# Side-chain replacements in a nanobody modelled against HypA

Target, the hydrogenase maturation nickel metallochaperone HypA from Erythrobacteraceae: MHETGIVRGLVRHLDALAQDAGAIAIDRVHVSLGALSQFSPAHFREHFEEEIEGTIAQGAQLEIEEASDPADPDALHVVIRSVDLDIPDDAS

Starting nanobody (VHH): QVQLVETGGGLVQPGGSLRLSCTASGFTFSKKAMTWYRQAPGKQRELVAVILSPDGRTNYTDSVRGRFTISRDNTKNMVYLQMNSLKPEDTAVYYCNVLGGDSWGQGTQVTVSS

Backbone model:
Amino acid sequence: MHETGIVRGLVRHLDALAQDAGAIAIDRVHVSLGALSQFSPAHFREHFEEEIEGTIAQGAQLEIEEASDPADPDALHVVIRSVDLDIPDDAS
Amino acid sequence: QVQLVETGGGLVQPGGSLRLSCTASGFTFSKKAMTWYRQAPGKQRELVAVILSPDGRTNYTDSVRGRFTISRDNTKNMVYLQMNSLKPEDTAVYYCNVLGGDSWGQGTQVTVSS
Repeated sequence: MHETGIVRGLVRHLDALAQDAGAIAIDRVHVSLGALSQFSPAHFREHFEEEIEGTIAQGAQLEIEEASDPADPDALHVVIRSVDLDIPDDAS
Repeated sequence: QVQLVETGGGLVQPGGSLRLSCTASGFTFSKKAMTWYRQAPGKQRELVAVILSPDGRTNYTDSVRGRFTISRDNTKNMVYLQMNSLKPEDTAVYYCNVLGGDSWGQGTQVTVSS
């Protein structure tokens, strides 16, 4: 339940980023799972892939980084590090 | 397994129109964002249009915006591309797909020349 809300918020943010940039699709998303975020990569991927179905992020490659420092200011959070947008060029 | 069959291509003069069709199977069509891509000779395949699933929102590359319209019929598992005001630059093999999909059909050739 809490995990779904976090992922849903991230996907809404990704949609807004794509709209602001005029992108037609999202090719790659790089996230960092804070050391205290309580997500495993597999669990996050499962929720993320469910939430992007039908959206502009559908089919995006998901790169997941696990942060190891529990003293990091972002340790409790999932952070979007980067997004590759498809803005009608050959980004293969 | 995903299967995609594109039809409706042909030879047309500049300024003309074509309507492409795509029949899709092997997945829950109504839940997926669908796309059209094209590939001109010697170029990489490029995304042309997308239609999202929940709300039917569409988007297009700048080169086709205002001229092409993507649509879908979830009861028939079909995606369409209405292409108006065609230009020689639109000459390509056109492919439909699931957004982010890795299975491809044969495509349908669109040739715009005088």

The site centres on the target loop around E53 to Q58 and extends to strand residue I24, helix residue D15 and loop residue P88. All structures and binding effects here are computed, not measured. Numbering is sequential along each chain, without an antibody scheme. Replacements are always in the binder, and each mutant is built on and compared with the incumbent, the best design so far.

## 1. Positions 33 and 99

This mutant pairs A to V at position 33 (CDR1) with L to I at position 99 (CDR3). A33 rests against target G54, L99 against target I56 and Q58, and both form backbone hydrogen bonds to Q58. The predicted hold on the target is looser.

No reliable pose emerges. Both new side chains branch next to the backbone and may crowd the loop, though either could be responsible.

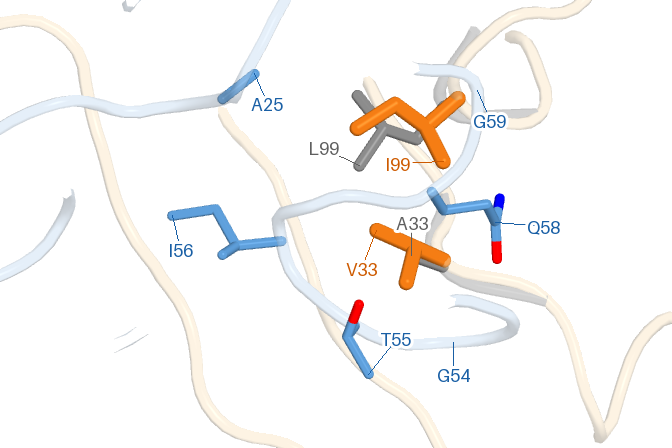
A33V and L99I overlaid on the earlier pose near target G54, I56 and Q58, with old side chains gray, new ones orange and target residues blue. Only one of the repeated predictions is pictured each time, with dashes for its possible hydrogen bonds; the description keeps to bonds found in a majority of the models.

## 2. Position 57

The replacement is R to G at position 57 (CDR2), where arginine forms a salt bridge with target D15. Relative to the incumbent, it lowers predicted affinity.

The mutant cannot be placed with confidence. Glycine removes the charge pairing and probably loosens CDR2 as well.

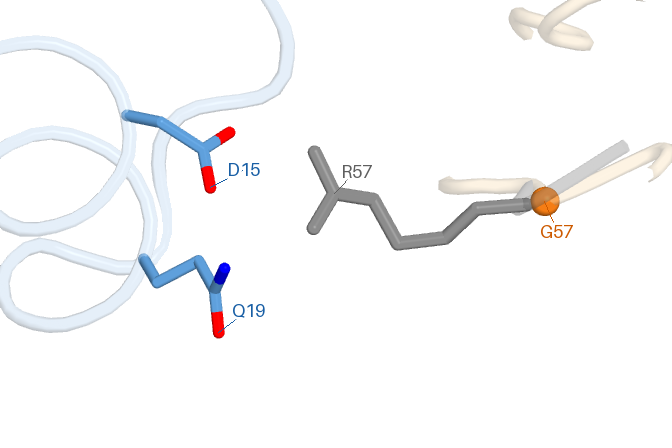
R57G overlaid on the earlier pose near target D15 and Q19.

## 3. Position 100

G to E at position 100 (CDR3) alters a residue that only grazes target Q58 and G59. It weakens the modelled interaction.

The binding mode becomes uncertain, perhaps because a charged side chain fits poorly so close to the target loop.

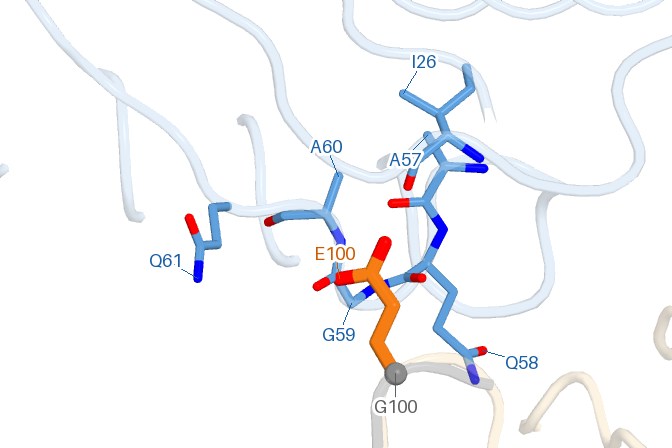
G100E overlaid on the earlier pose near target Q58 and G59.

## 4. Position 52

L to A at position 52 (CDR2) shortens a side chain lying against target T55 and I56. The computed grip loosens.

No dependable pose remains. A methyl group probably cannot cover the surface that leucine buries.

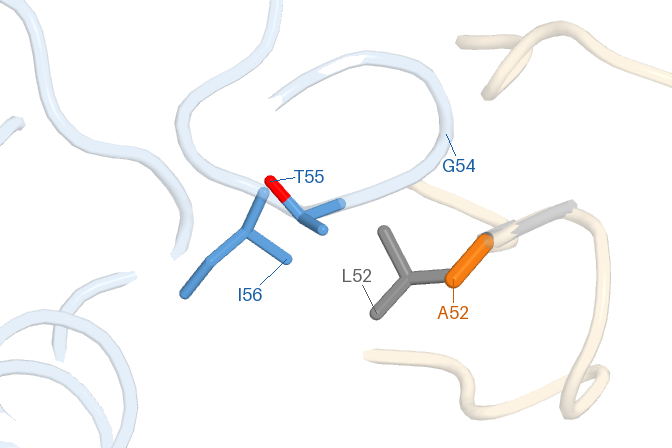
L52A beside target G54, T55 and I56.

## 5. Position 100

G to F at position 100 revisits the glycine that brushes target Q58 and G59. Predicted affinity falls below the incumbent's.

The placement is again unresolved. Acidic and aromatic replacements both lose, suggesting limited room or a need for glycine's backbone flexibility.

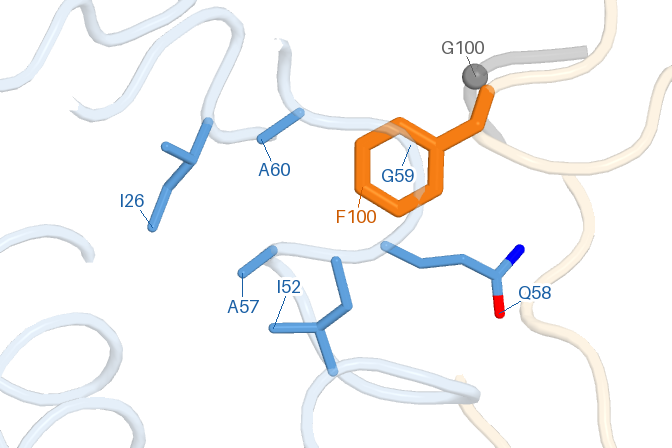
G100F overlaid on the earlier pose near target Q58 and G59.

## 6. Positions 55 and 99

D to K at position 55 (CDR2) accompanies L to M at position 99. D55 has no persistent target contact, while L99 meets target I56 and Q58. The pair weakens the predicted interaction.

Without a trustworthy pose, the charge reversal cannot be separated from the change in packing.

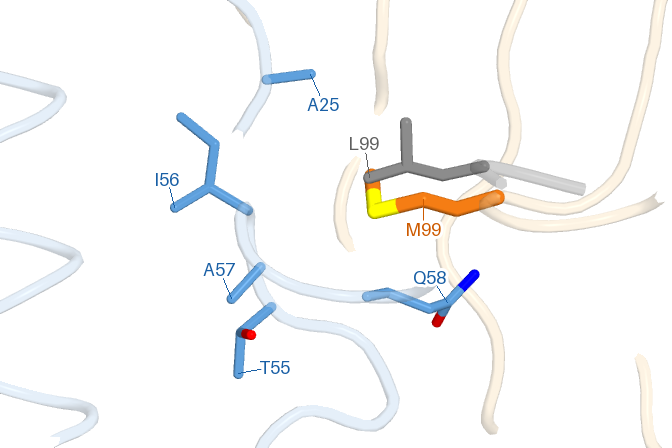
L99M overlaid on the earlier pose near target A25, I56 and Q58.

## 7. Position 102

D to S at position 102 (CDR3) replaces a residue with no lasting target contact. The modelled hold is tighter, and this mutant becomes the incumbent.

S102 also stays clear of the target, so its contacts do not explain the gain. Removing a negative charge may suit this acidic target, or may alter the conformation of CDR3.

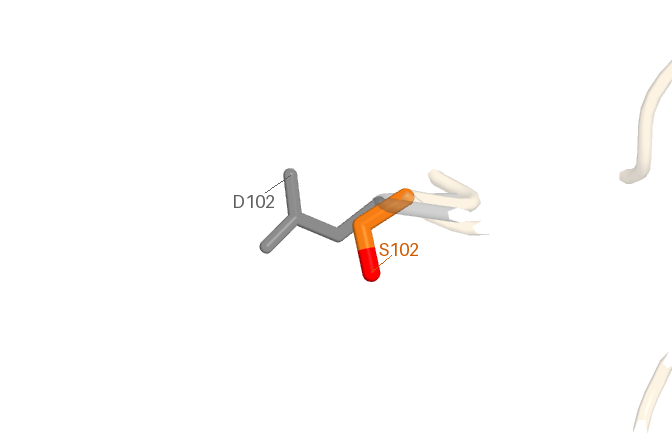
D102S, with no target residue close enough to be drawn.

## 8. Positions 53 and 99

S to M at position 53 (CDR2) is combined with L to Q at position 99. S53 shares a backbone hydrogen bond with target G54, and L99 lies on target I56 and Q58. Against the new incumbent, predicted affinity drops.

M53 keeps its backbone bond. Q99 retains the bond to Q58 but trades packing for hydrogen bonds to the backbone of target I56 and Q58. Binder K31 loses a backbone bond to target G54 that the incumbent has. Polar contacts may compensate poorly for nonpolar packing, although M53 could also contribute.

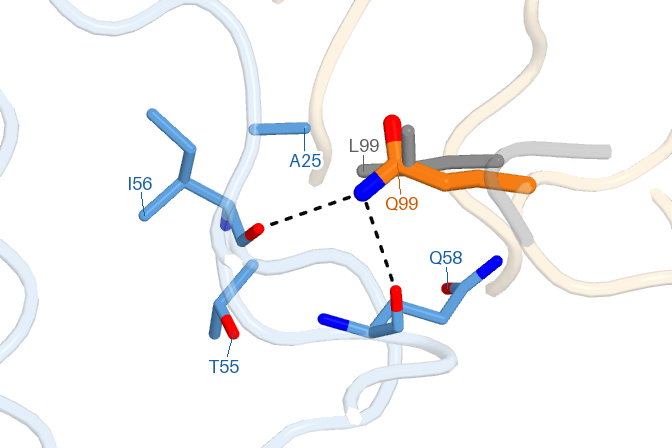
L99Q beside target A25, T55, I56 and Q58.

## 9. Positions 32 and 52

This mutant carries K to Y at position 32 (CDR1) and L to Y at position 52. K32 contacts target E53 and Q58, forming a salt bridge with E53, while L52 covers target T55 and I56. The computed interaction is much weaker.

No convincing pose is found. Loss of the charge pair, crowding by the rings, or both could account for this.

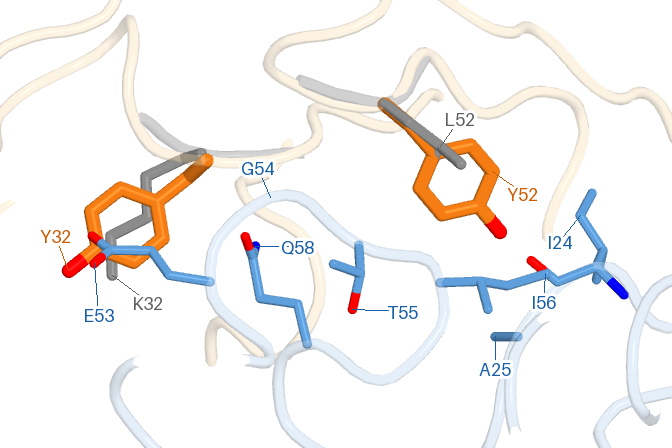
K32Y and L52Y overlaid on the earlier pose near target E53, T55, I56 and Q58.

## 10. Positions 54 and 59

P to V at position 54 joins N to F at position 59, both in CDR2. P54 makes no stable target contact, and N59 hydrogen bonds to the backbone of target A23. The predicted hold tightens, and both replacements enter the incumbent.

V54 nestles against target G54 and T55 and forms a backbone hydrogen bond with G54, plausibly because valine has the amide hydrogen that proline lacks. F59 gives up the A23 bond and covers hydrophobic target I24 and I56, while binder V50 loses contact with I24. Either replacement could drive the gain.

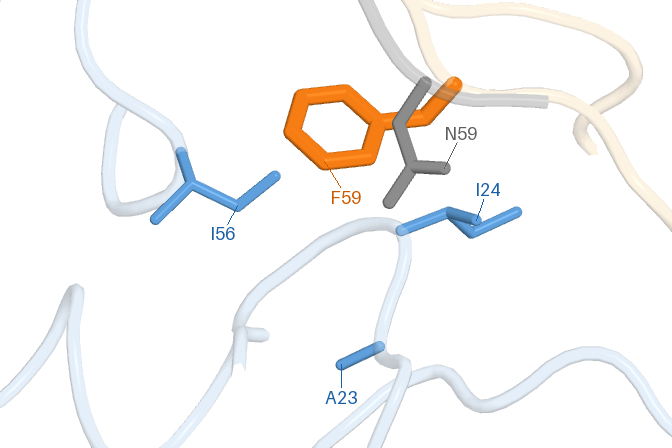
N59F beside target A23, I24 and I56.

## 11. Positions 59 and 98

F to Y at position 59 comes with V to I at position 98 (CDR3). F59 sits on target I24 and I56, and V98 just reaches target Q58. Predicted affinity declines from the incumbent's level.

Both new residues keep those contacts. Binder V50 regains target I24, but binder V54 loses its backbone bond to target G54. The added hydroxyl or the larger residue 98 may shift the fit.

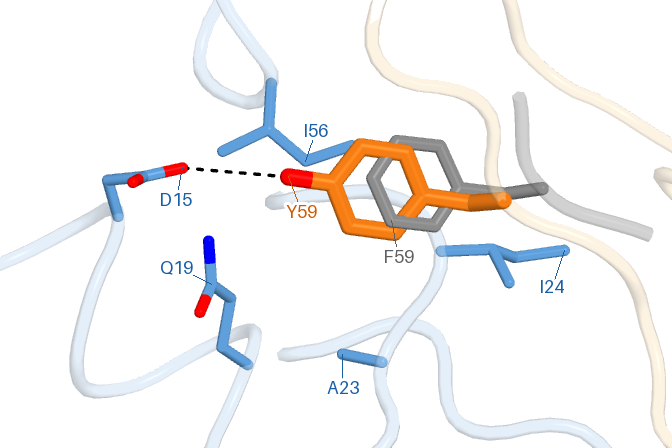
F59Y beside target A23, I24 and I56.

## 12. Positions 31 and 59

The replacements are K to L at position 31 (CDR1) and F to I at position 59. K31 touches target E53 and bonds through its backbone to target G54, while F59 covers target I24 and I56. Together they sharply weaken the modelled interaction.

The pose is indeterminate. Losing a positive charge near E53 or the broad ring over the isoleucines could each be costly.

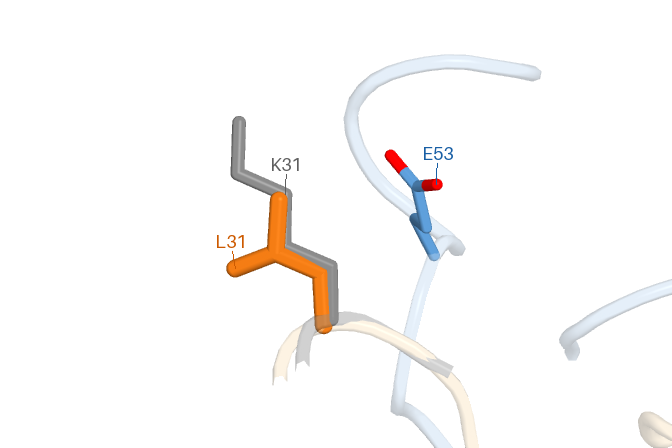
K31L overlaid on the earlier pose near target E53.

## 13. Positions 54 and 99

V to Y at position 54 is paired with L to P at position 99. V54 contacts target G54 and T55, L99 contacts target I56 and Q58, and each bonds to this loop through its backbone. The predicted hold is far looser.

No credible pose results. Proline cannot donate a backbone hydrogen bond and may distort CDR3, while tyrosine may be too bulky at 54.

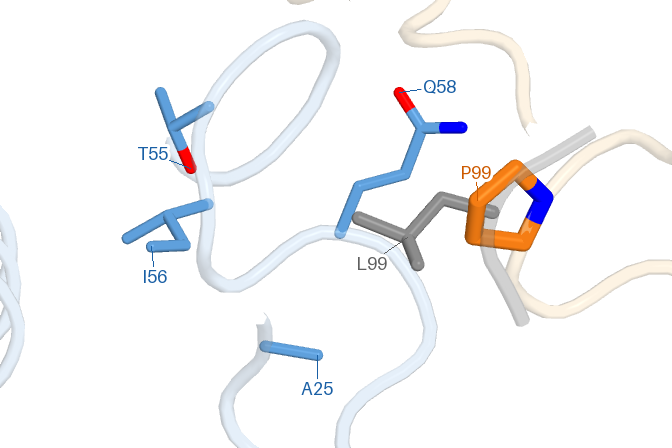
L99P beside target A25, T55, I56 and Q58.

## 14. Positions 54 and 59

V to L at position 54 accompanies F to N at position 59. V54 bonds to target G54 and touches T55, and F59 spans target I24 and I56. Computed affinity falls far below the incumbent's.

L54 only skims G54 and T55, without the backbone bond. N59 recovers the hydrogen bond to target A23 and touches I24, as binder V50 does again, but leaves I56. Leucine has an amide hydrogen too, so the G54 bond apparently also depends on side-chain fit at 54, 59 or both.

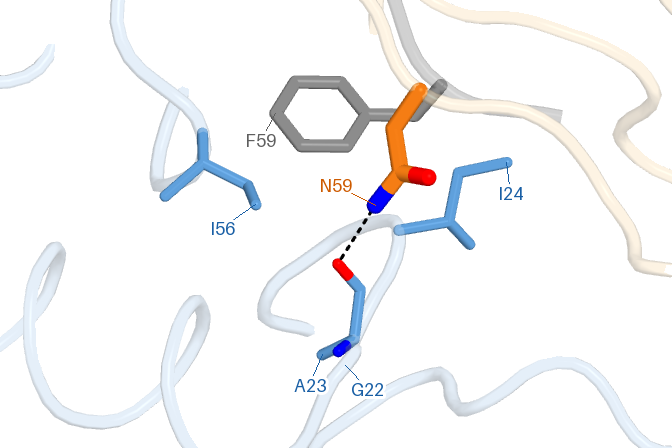
F59N beside target A23, I24 and I56.

## 15. Positions 31 and 33

K to L at position 31 is combined with A to T at position 33. K31 meets target E53 and G54, while A33 rests on target G54 and bonds to Q58. The predicted interaction weakens greatly.

The model settles on no clear pose. Both L31 mutants lose, as do both with a branched residue at 33, but neither change is tested alone.

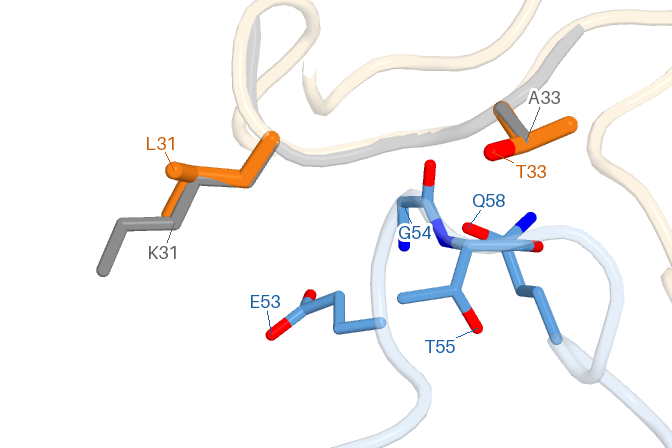
K31L and A33T overlaid on the earlier pose near target E53, G54 and Q58.

## 16. Positions 58 and 99

T to A at position 58 (CDR2) joins L to M at position 99. Binder T58 has no consistent target contact, and L99 lies against target I56 and Q58. The modelled hold is tighter, making this mutant the incumbent.

A58 remains off the interface. M99 preserves leucine's contacts, including the backbone bond, and also reaches target A25, plausibly through its longer, flexible chain. The same replacement loses in mutant 6, with K55 and an earlier background, so its own contribution remains uncertain.

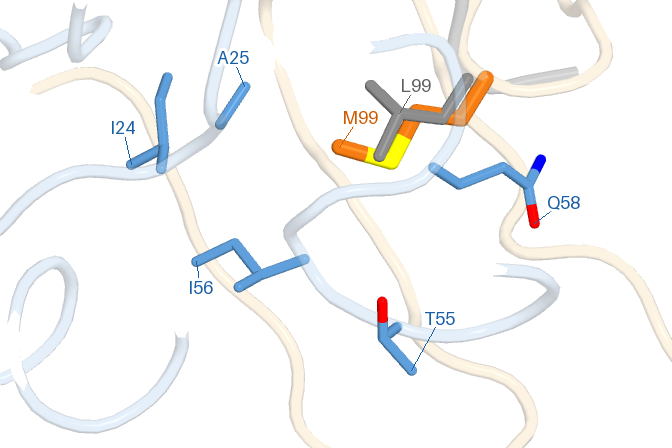
L99M beside target A25, I56 and Q58.

## What the target wants from a binder

The best design combines V54, A58, F59, M99 and S102: QVQLVETGGGLVQPGGSLRLSCTASGFTFSKKAMTWYRQAPGKQRELVAVILSVDGRAFYTDSVRGRFTISRDNTKNMVYLQMNSLKPEDTAVYYCNVMGGSSWGQGTQVTVSS

Its predicted binding is far better than that of the starting nanobody, with moderate confidence in the interface.

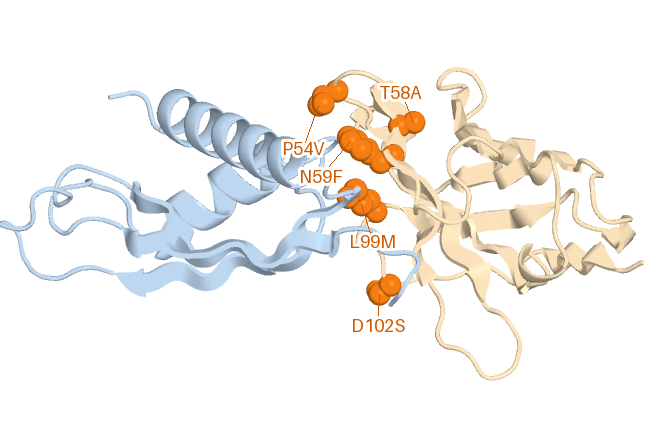
The final complex, with the target pale blue, the binder pale orange and side chains that differ from the start as orange spheres.

The predictions favor close backbone pairing with the target loop: binder K31, S53 and V54 bond to target G54, and binder A33 and M99 to target Q58. Around these bonds they favor a nonpolar cover, with binder L52 on target T55 and I56, F59 on I24 and I56, and M99 reaching A25. Binder K32 and R57 supply positive partners for target E53 and D15, and serine is preferred to aspartate at 102. In the framework, L47 touches target I24, and D62 meets target P88 and the like-charged D90, but neither position is tested.

Single replacements argue against trimming binder L52, removing the R57 side chain or enlarging G100. Paired replacements suggest, less firmly, avoiding loss of the lysines at 31 and 32, branching at 33, larger residues at 54, departures from phenylalanine at 59, and isoleucine, glutamine or proline at 99.